# Editing an antibody Fv against thioredoxin

The target was a bacterial thioredoxin, a small protein that reduces disulfide bonds. Its binding site consisted mostly of loops, with the start of a helix and a little of one strand.

Target sequence: MSHAIPKVTDAEFPGMVLGGGRPSVVDFWATWCAPCRQLDGILEEMARSYEGKISFYKVDVNESAGTASRYAVRSIPTLLFFDGGEVVDQAVGAISREDIEEKLRQLAAGG

Starting Fv: VH: QVQLVQSGAEVRKPGASVKVSCKASGDSFSEHLMSWVRQAPGQGLEWMGSIVAKYDWRAYAQKFQGRVTITADESTSTAYMELSSLRSEDTAIYYCARNDLDNNVLDSWGKGTLVTVSS VL: DIQMTQSPSTLSASIGDRVTITCRASEGIIDWLAWYQQKPGKAPKLLIYKASSLQSGAPSRFSGSGSGTDFTLTISSLQPDDFATYYCQQTFSIVLTFGGGTKLEIK

All structures and outcomes here were computational predictions, untested by experiment. Numbering runs sequentially along each chain, and antibody residues are labelled heavy or light.

At the start, heavy Leu33, Val52, Tyr55, Trp57 and Leu101 surrounded target Trp32. Light Trp32 lay against the target helix, while CDR-L3 met the loops around target Ile76 and Gly93. Each candidate was made from and compared with the incumbent, the best design so far.

## Heavy Val52Phe and light Trp32Tyr

Heavy Val52Phe with light Trp32Tyr was predicted to impair binding severely. Heavy Val52, in CDR-H2, had touched target Trp32. Light Trp32, in CDR-L1, had covered target Ala34 and Pro35 and hydrogen-bonded to Gln38. No reliable pose emerged, so crowding at the first site and lost coverage at the second remained conjectures.

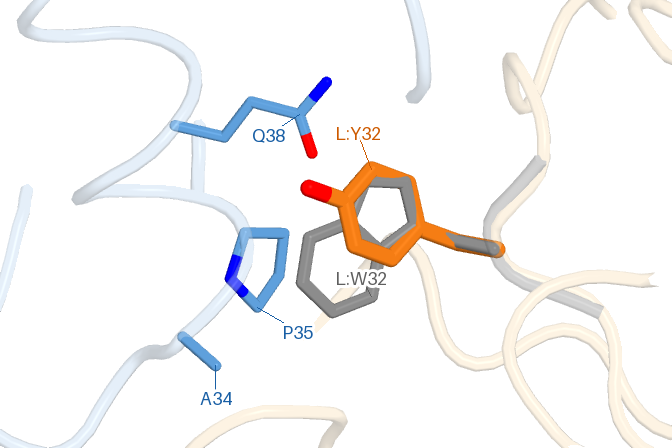
Light Trp32Tyr is overlaid on the incumbent's pose, with the old side chain gray, the new one orange, and target Ala34, Pro35 and Gln38 blue. Throughout, dashed lines are the polar contacts of just the one model drawn; the text goes by what most predictions agree on, which may be fewer bonds.

## Heavy Asp102Leu and light Trp32Phe

Predicted affinity decreased sharply with heavy Asp102Leu and light Trp32Phe, and the complex could not be modelled confidently. Heavy Asp102, in CDR-H3, had only grazed target Ala34 and Arg37, though its charge may have complemented the arginine. Phenylalanine also lacked tryptophan's hydrogen-bond donor for target Gln38.

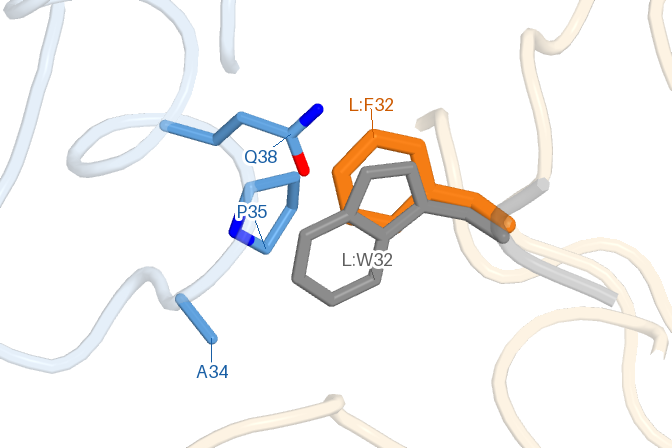
Light Trp32Phe is superimposed on the incumbent's pose beside target Ala34, Pro35 and Gln38.

## Heavy Tyr55Leu and light Ile94Val

The candidate carrying heavy Tyr55Leu and light Ile94Val had lower predicted affinity. In CDR-H2, heavy Leu55 kept the tyrosine's contact with target Asn62, which heavy Trp57 now shared, but lost target Trp32. In CDR-L3, light Val94 still touched target Trp32 and Ile76, but lacked isoleucine's contact with Ser75 and its backbone hydrogen bond to Ile76. Either set of losses could have mattered.

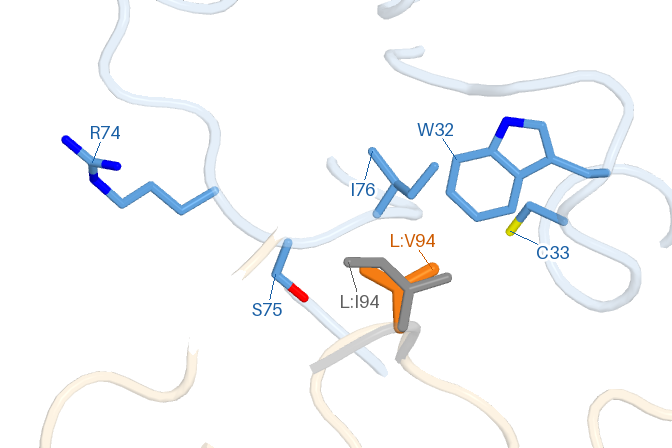
Light Ile94Val is shown with target Trp32, Ser75 and Ile76.

## Heavy Tyr55Ile and light Phe92Tyr

Combining heavy Tyr55Ile with light Phe92Tyr greatly decreased predicted affinity and left the pose uncertain. Light Phe92, in CDR-L3, had rested on target Pro35, Pro77, Gly93 and Ala94, a largely nonpolar patch where a hydroxyl might be costly to bury. The heavy edit also removed an aromatic neighbor of target Trp32 and Asn62.

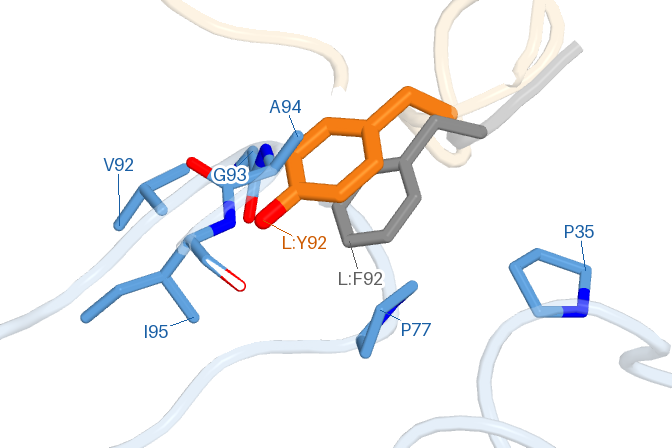
Light Phe92Tyr is placed on the incumbent's pose near target Pro35, Pro77, Gly93 and Ala94.

## Light Trp32Ser and light Lys50Asn

Together, light Trp32Ser and Lys50Asn were predicted to impair binding greatly. With no dependable pose, a plausible inference was that serine was too small to replace an indole against the target helix. Light Lys50, in CDR-L2, had only brushed target Gln38, but its contribution could not be separated.

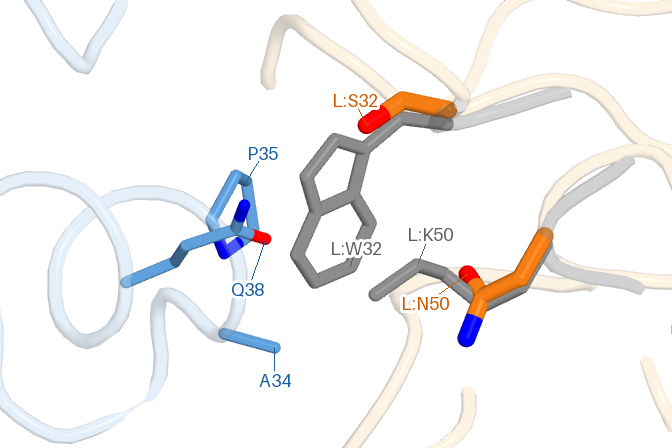
Light Trp32Ser and Lys50Asn are overlaid on the incumbent's pose by target Ala34, Pro35 and Gln38.

## Light Ile30Leu and light Ile94Val

Light Ile30Leu with light Ile94Val was predicted to improve binding, and this candidate became the incumbent. In CDR-L1, light Ile30 had skimmed target Gln38, Ala94 and Ile95, whereas leucine, branching farther from the backbone, settled against Ser96. Light Val94 this time preserved the contacts with target Trp32, Ser75 and Ile76, including the backbone hydrogen bond, although light Ser93 lost its bond to target Ser75. Valine had now appeared in both a gain and a loss, suggesting that its partner edit mattered.

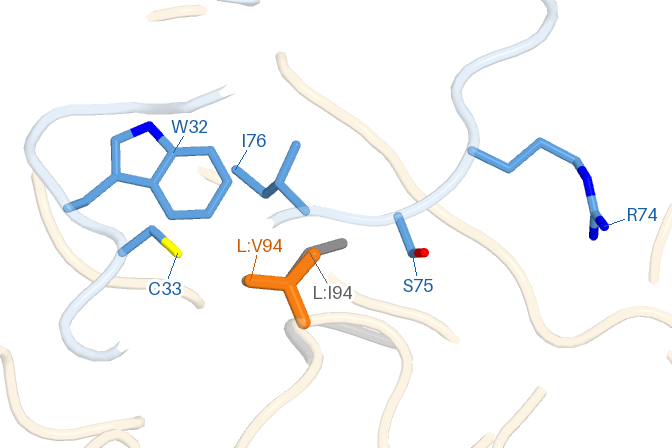
Light Ile94Val appears beside target Trp32, Cys33, Ser75 and Ile76.

## Heavy Leu33Trp and heavy Val52Trp

Heavy Leu33Trp and Val52Trp brought a large decrease in predicted affinity. Heavy Leu33, in CDR-H1, and heavy Val52 had both fitted against target Trp32. The bulky indoles probably overfilled that space, though no trustworthy pose was available to show it.

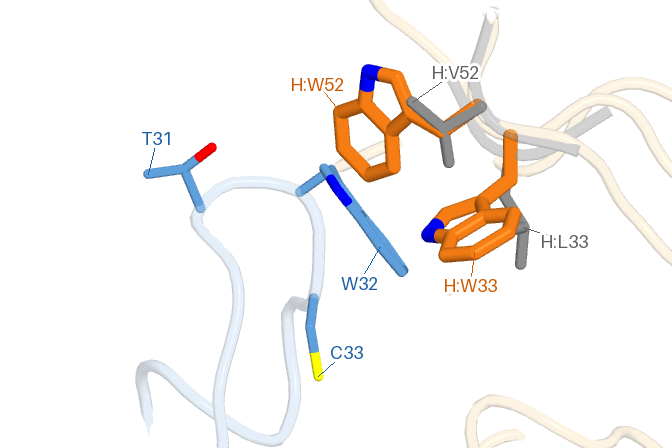
Heavy Leu33Trp and Val52Trp are superimposed on the incumbent's pose around target Thr31, Trp32 and Cys33.

## Light Leu30Ile and light Trp32Ser

The reversion light Leu30Ile, paired with light Trp32Ser, was predicted to impair binding severely. The edits removed the leucine touching target Ser96 and the ring covering target Ala34, Pro35 and Gln38, and the pose became unreliable. Since the starting design had accommodated isoleucine, serine was the likelier cause.

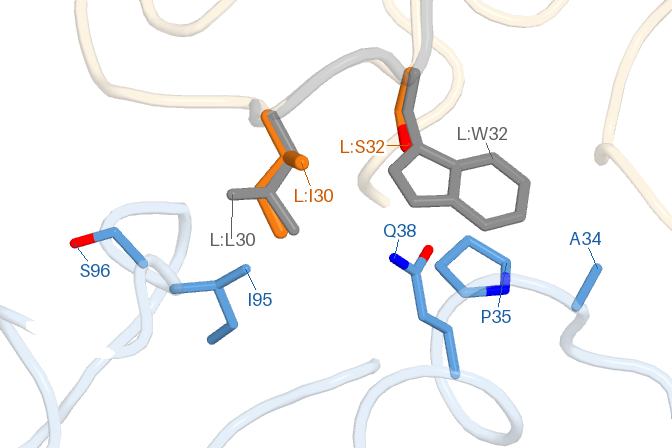
Light Leu30Ile and Trp32Ser are placed on the incumbent's pose near target Pro35, Gln38 and Ser96.

## Light Leu30Phe and light Trp32Tyr

With light Leu30Phe and Trp32Tyr, predicted affinity decreased steeply. Light Phe30 exchanged target Ser96 for Ile42 and Ile95. Light Tyr32 retained target Pro35 and the hydrogen bond to Gln38 but lost Ala34. Apparently, neither that bond nor the new hydrophobic contacts could make up for the altered fit.

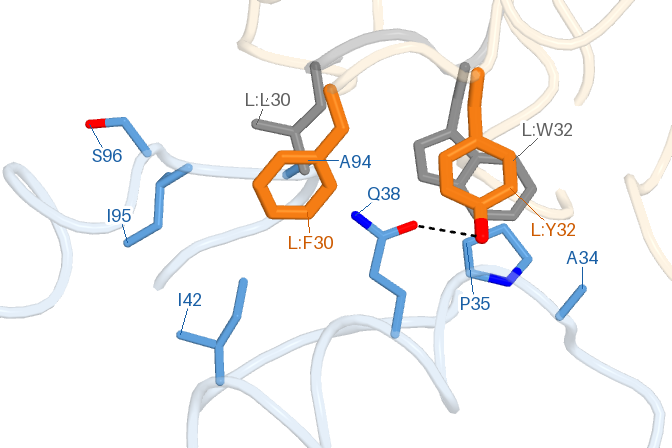
Light Leu30Phe and Trp32Tyr are shown with target Ala34, Pro35, Gln38, Ile42 and Ile95.

## Heavy Val52Arg and light Val95Leu

Heavy Val52Arg and light Val95Leu were predicted to impair binding greatly, and no convincing pose was found. Arginine put a long, charged side chain where compact valine had met target Trp32, probably a poor match. Leucine may also have disturbed the fit that light Val95, in CDR-L3, had made with target Ser75.

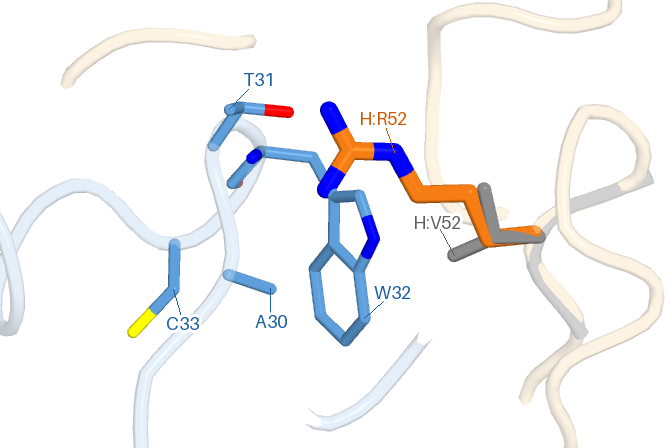
Heavy Val52Arg is overlaid on the incumbent's pose beside target Thr31, Trp32 and Cys33.

## Heavy Asn104Gly and light Lys50Asp

Pairing heavy Asn104Gly with light Lys50Asp sharply decreased predicted affinity and left the pose unresolved. Heavy Asn104, in CDR-H3, had made only glancing contact with target Ala34 and Pro35, as had light Lys50 with target Gln38. These contacts did not explain so large a loss; added loop flexibility or the charge reversal might have contributed.

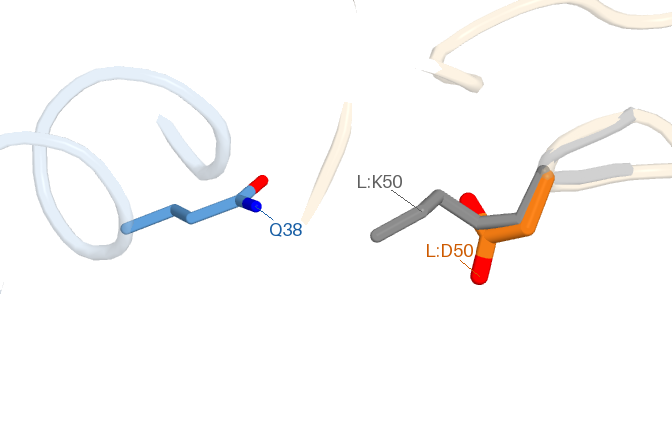
Light Lys50Asp is superimposed on the incumbent's pose next to target Gln38.

## Heavy Tyr55Lys and light Phe92Leu

Heavy Tyr55Lys with light Phe92Leu was predicted to impair binding. Heavy Lys55 kept target Asn62 but lost Trp32, as leucine had, suggesting that an aromatic ring suited this position. Light Leu92 touched target Gly93 and Ala94 but gave up Pro35 and Pro77. The hydrogen bond to target Gln38 passed from light Trp32 to light Lys50, and light Ser93 regained its bond to target Ser75.

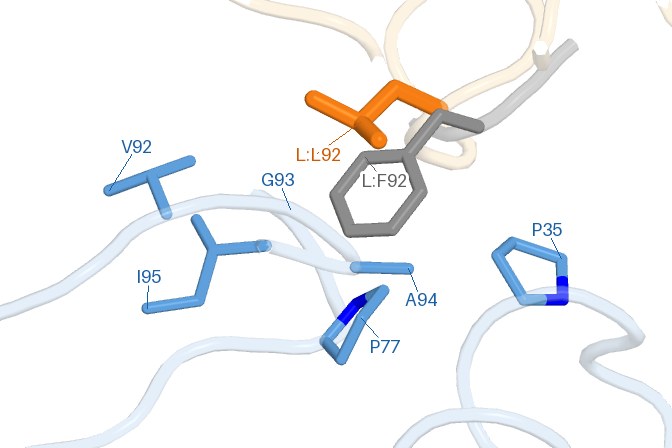
Light Phe92Leu appears with target Pro35, Pro77, Gly93 and Ala94.

## Heavy Leu33Thr and light Leu30Tyr

After heavy Leu33Thr and light Leu30Tyr, predicted affinity decreased. Light Tyr30 kept target Ser96, added Ile42 and Ile95, and hydrogen-bonded to the Ile95 backbone, while heavy Tyr55 gained a bond to target Thr31. However, the smaller heavy Thr33 scarcely reached target Trp32, and heavy Leu101 lost its packing there. Loosening around that ring may have outweighed the gains.

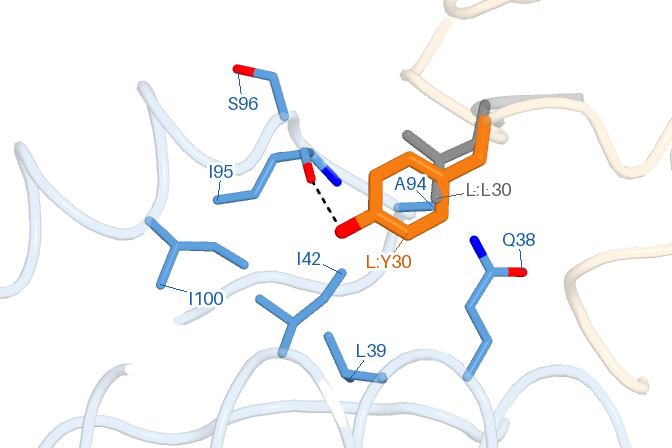
Light Leu30Tyr is shown beside target Ile42, Ile95 and Ser96.

## Light Phe92Leu and light Ser93Thr

Light Phe92Leu and Ser93Thr increased predicted affinity, and both were carried forward. Light Leu92 again left the target prolines and lay on Gly93 and Ala94. Light Thr93 extended serine's faint contacts with target Ser75 and Ile76 to Pro77, Val92 and Gly93.

Elsewhere, target Arg74 gained a backbone hydrogen bond from heavy Tyr60 and a salt bridge with light Asp1, and light Lys50 bonded to target Gln38. A small resettling of the interface may have helped. Light Leu92 was evidently tolerable, which cast suspicion on heavy Tyr55Lys in the earlier pairing.

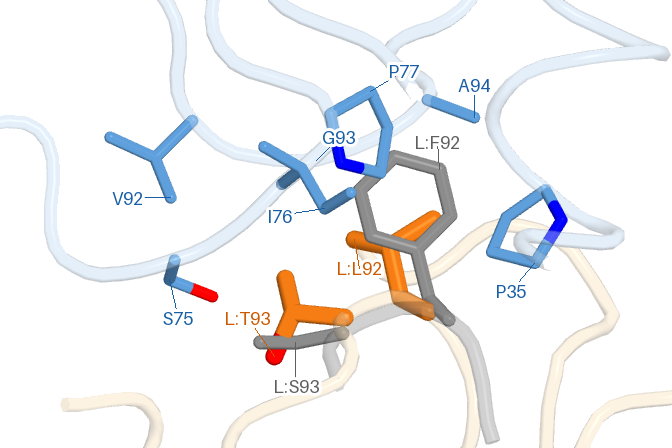
Light Phe92Leu and Ser93Thr appear among target Ser75, Pro77, Val92, Gly93 and Ala94.

## Heavy Leu33Thr and light Thr93Asn

Heavy Leu33Thr with light Thr93Asn was predicted to impair binding severely. Light Asn93 replaced threonine's glancing contacts with a hydrogen bond to target Ser75. Heavy Thr33 again hardly met target Trp32, and heavy Leu101 again lost that contact, suggesting that heavy Leu33 supported the cluster. Heavy Tyr60 also lost its bond to target Arg74, and heavy Asn104 its packing against target Pro35.

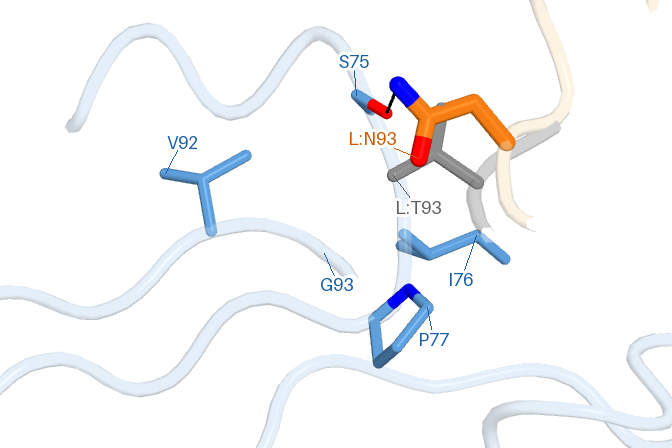
Light Thr93Asn is shown with target Ser75, Ile76, Pro77 and Val92.

## Heavy Arg58Thr and light Leu92Met

With heavy Arg58Thr and light Leu92Met, predicted affinity increased, and the candidate became the incumbent. Heavy position 58, in CDR-H2, had no persistent target contact before or after. Light Met92 touched target Gly93 and Ala94, as leucine had. Light Thr93 now packed against target Val92, while light Val94 lost target Trp32. Flexible methionine may have let CDR-L3 settle, but the contacts did not establish which edit helped.

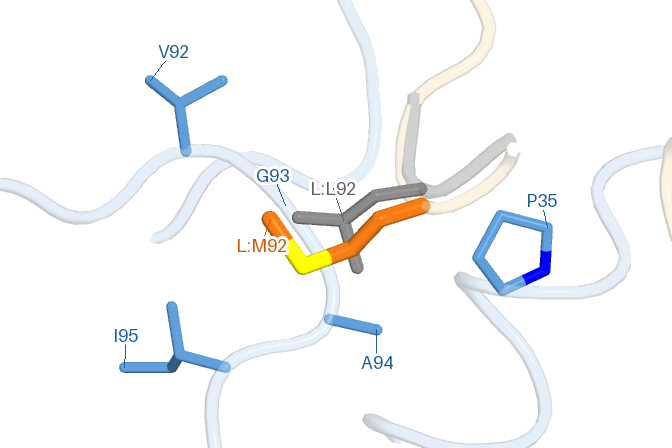
Light Leu92Met appears beside target Val92, Gly93 and Ala94.

## The resulting design and the target's preferences

The best design carried heavy Arg58Thr and light Ile30Leu, Phe92Met, Ser93Thr and Ile94Val. Its modelled interface was confident, and its predicted affinity was far above that of the starting Fv.

Final Fv: VH: QVQLVQSGAEVRKPGASVKVSCKASGDSFSEHLMSWVRQAPGQGLEWMGSIVAKYDWTAYAQKFQGRVTITADESTSTAYMELSSLRSEDTAIYYCARNDLDNNVLDSWGKGTLVTVSS VL: DIQMTQSPSTLSASIGDRVTITCRASEGILDWLAWYQQKPGKAPKLLIYKASSLQSGAPSRFSGSGSGTDFTLTISSLQPDDFATYYCQQTMTVVLTFGGGTKLEIK

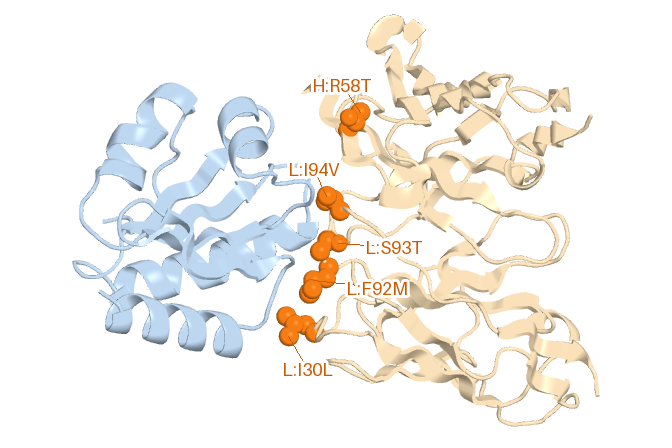
The final complex is shown with the target pale blue, the antibody pale orange and the side chains that differ from the start as orange spheres.

The predictions favored a snug hydrophobic enclosure for target Trp32, with aliphatic side chains at heavy 33 and 52 and tyrosine at heavy 55, alongside the unedited heavy Trp57 and Leu101. Against the target helix they favored tryptophan at light 32, with light Lys50 hydrogen-bonding to target Gln38. Along the target loops they favored moderate sizes: leucine at light 30, methionine at light 92, threonine at light 93 and a beta-branched residue at light 94 that kept the backbone bond to target Ile76.

Because edits came in pairs, these preferences remained inferences. Predicted affinity fell in every candidate that replaced light Trp32 or heavy Tyr55, enlarged heavy Val52, resized heavy Leu33 or put an aromatic ring at light 30. The predictions also argued against trading the packing around target Trp32 for extra hydrogen bonds elsewhere.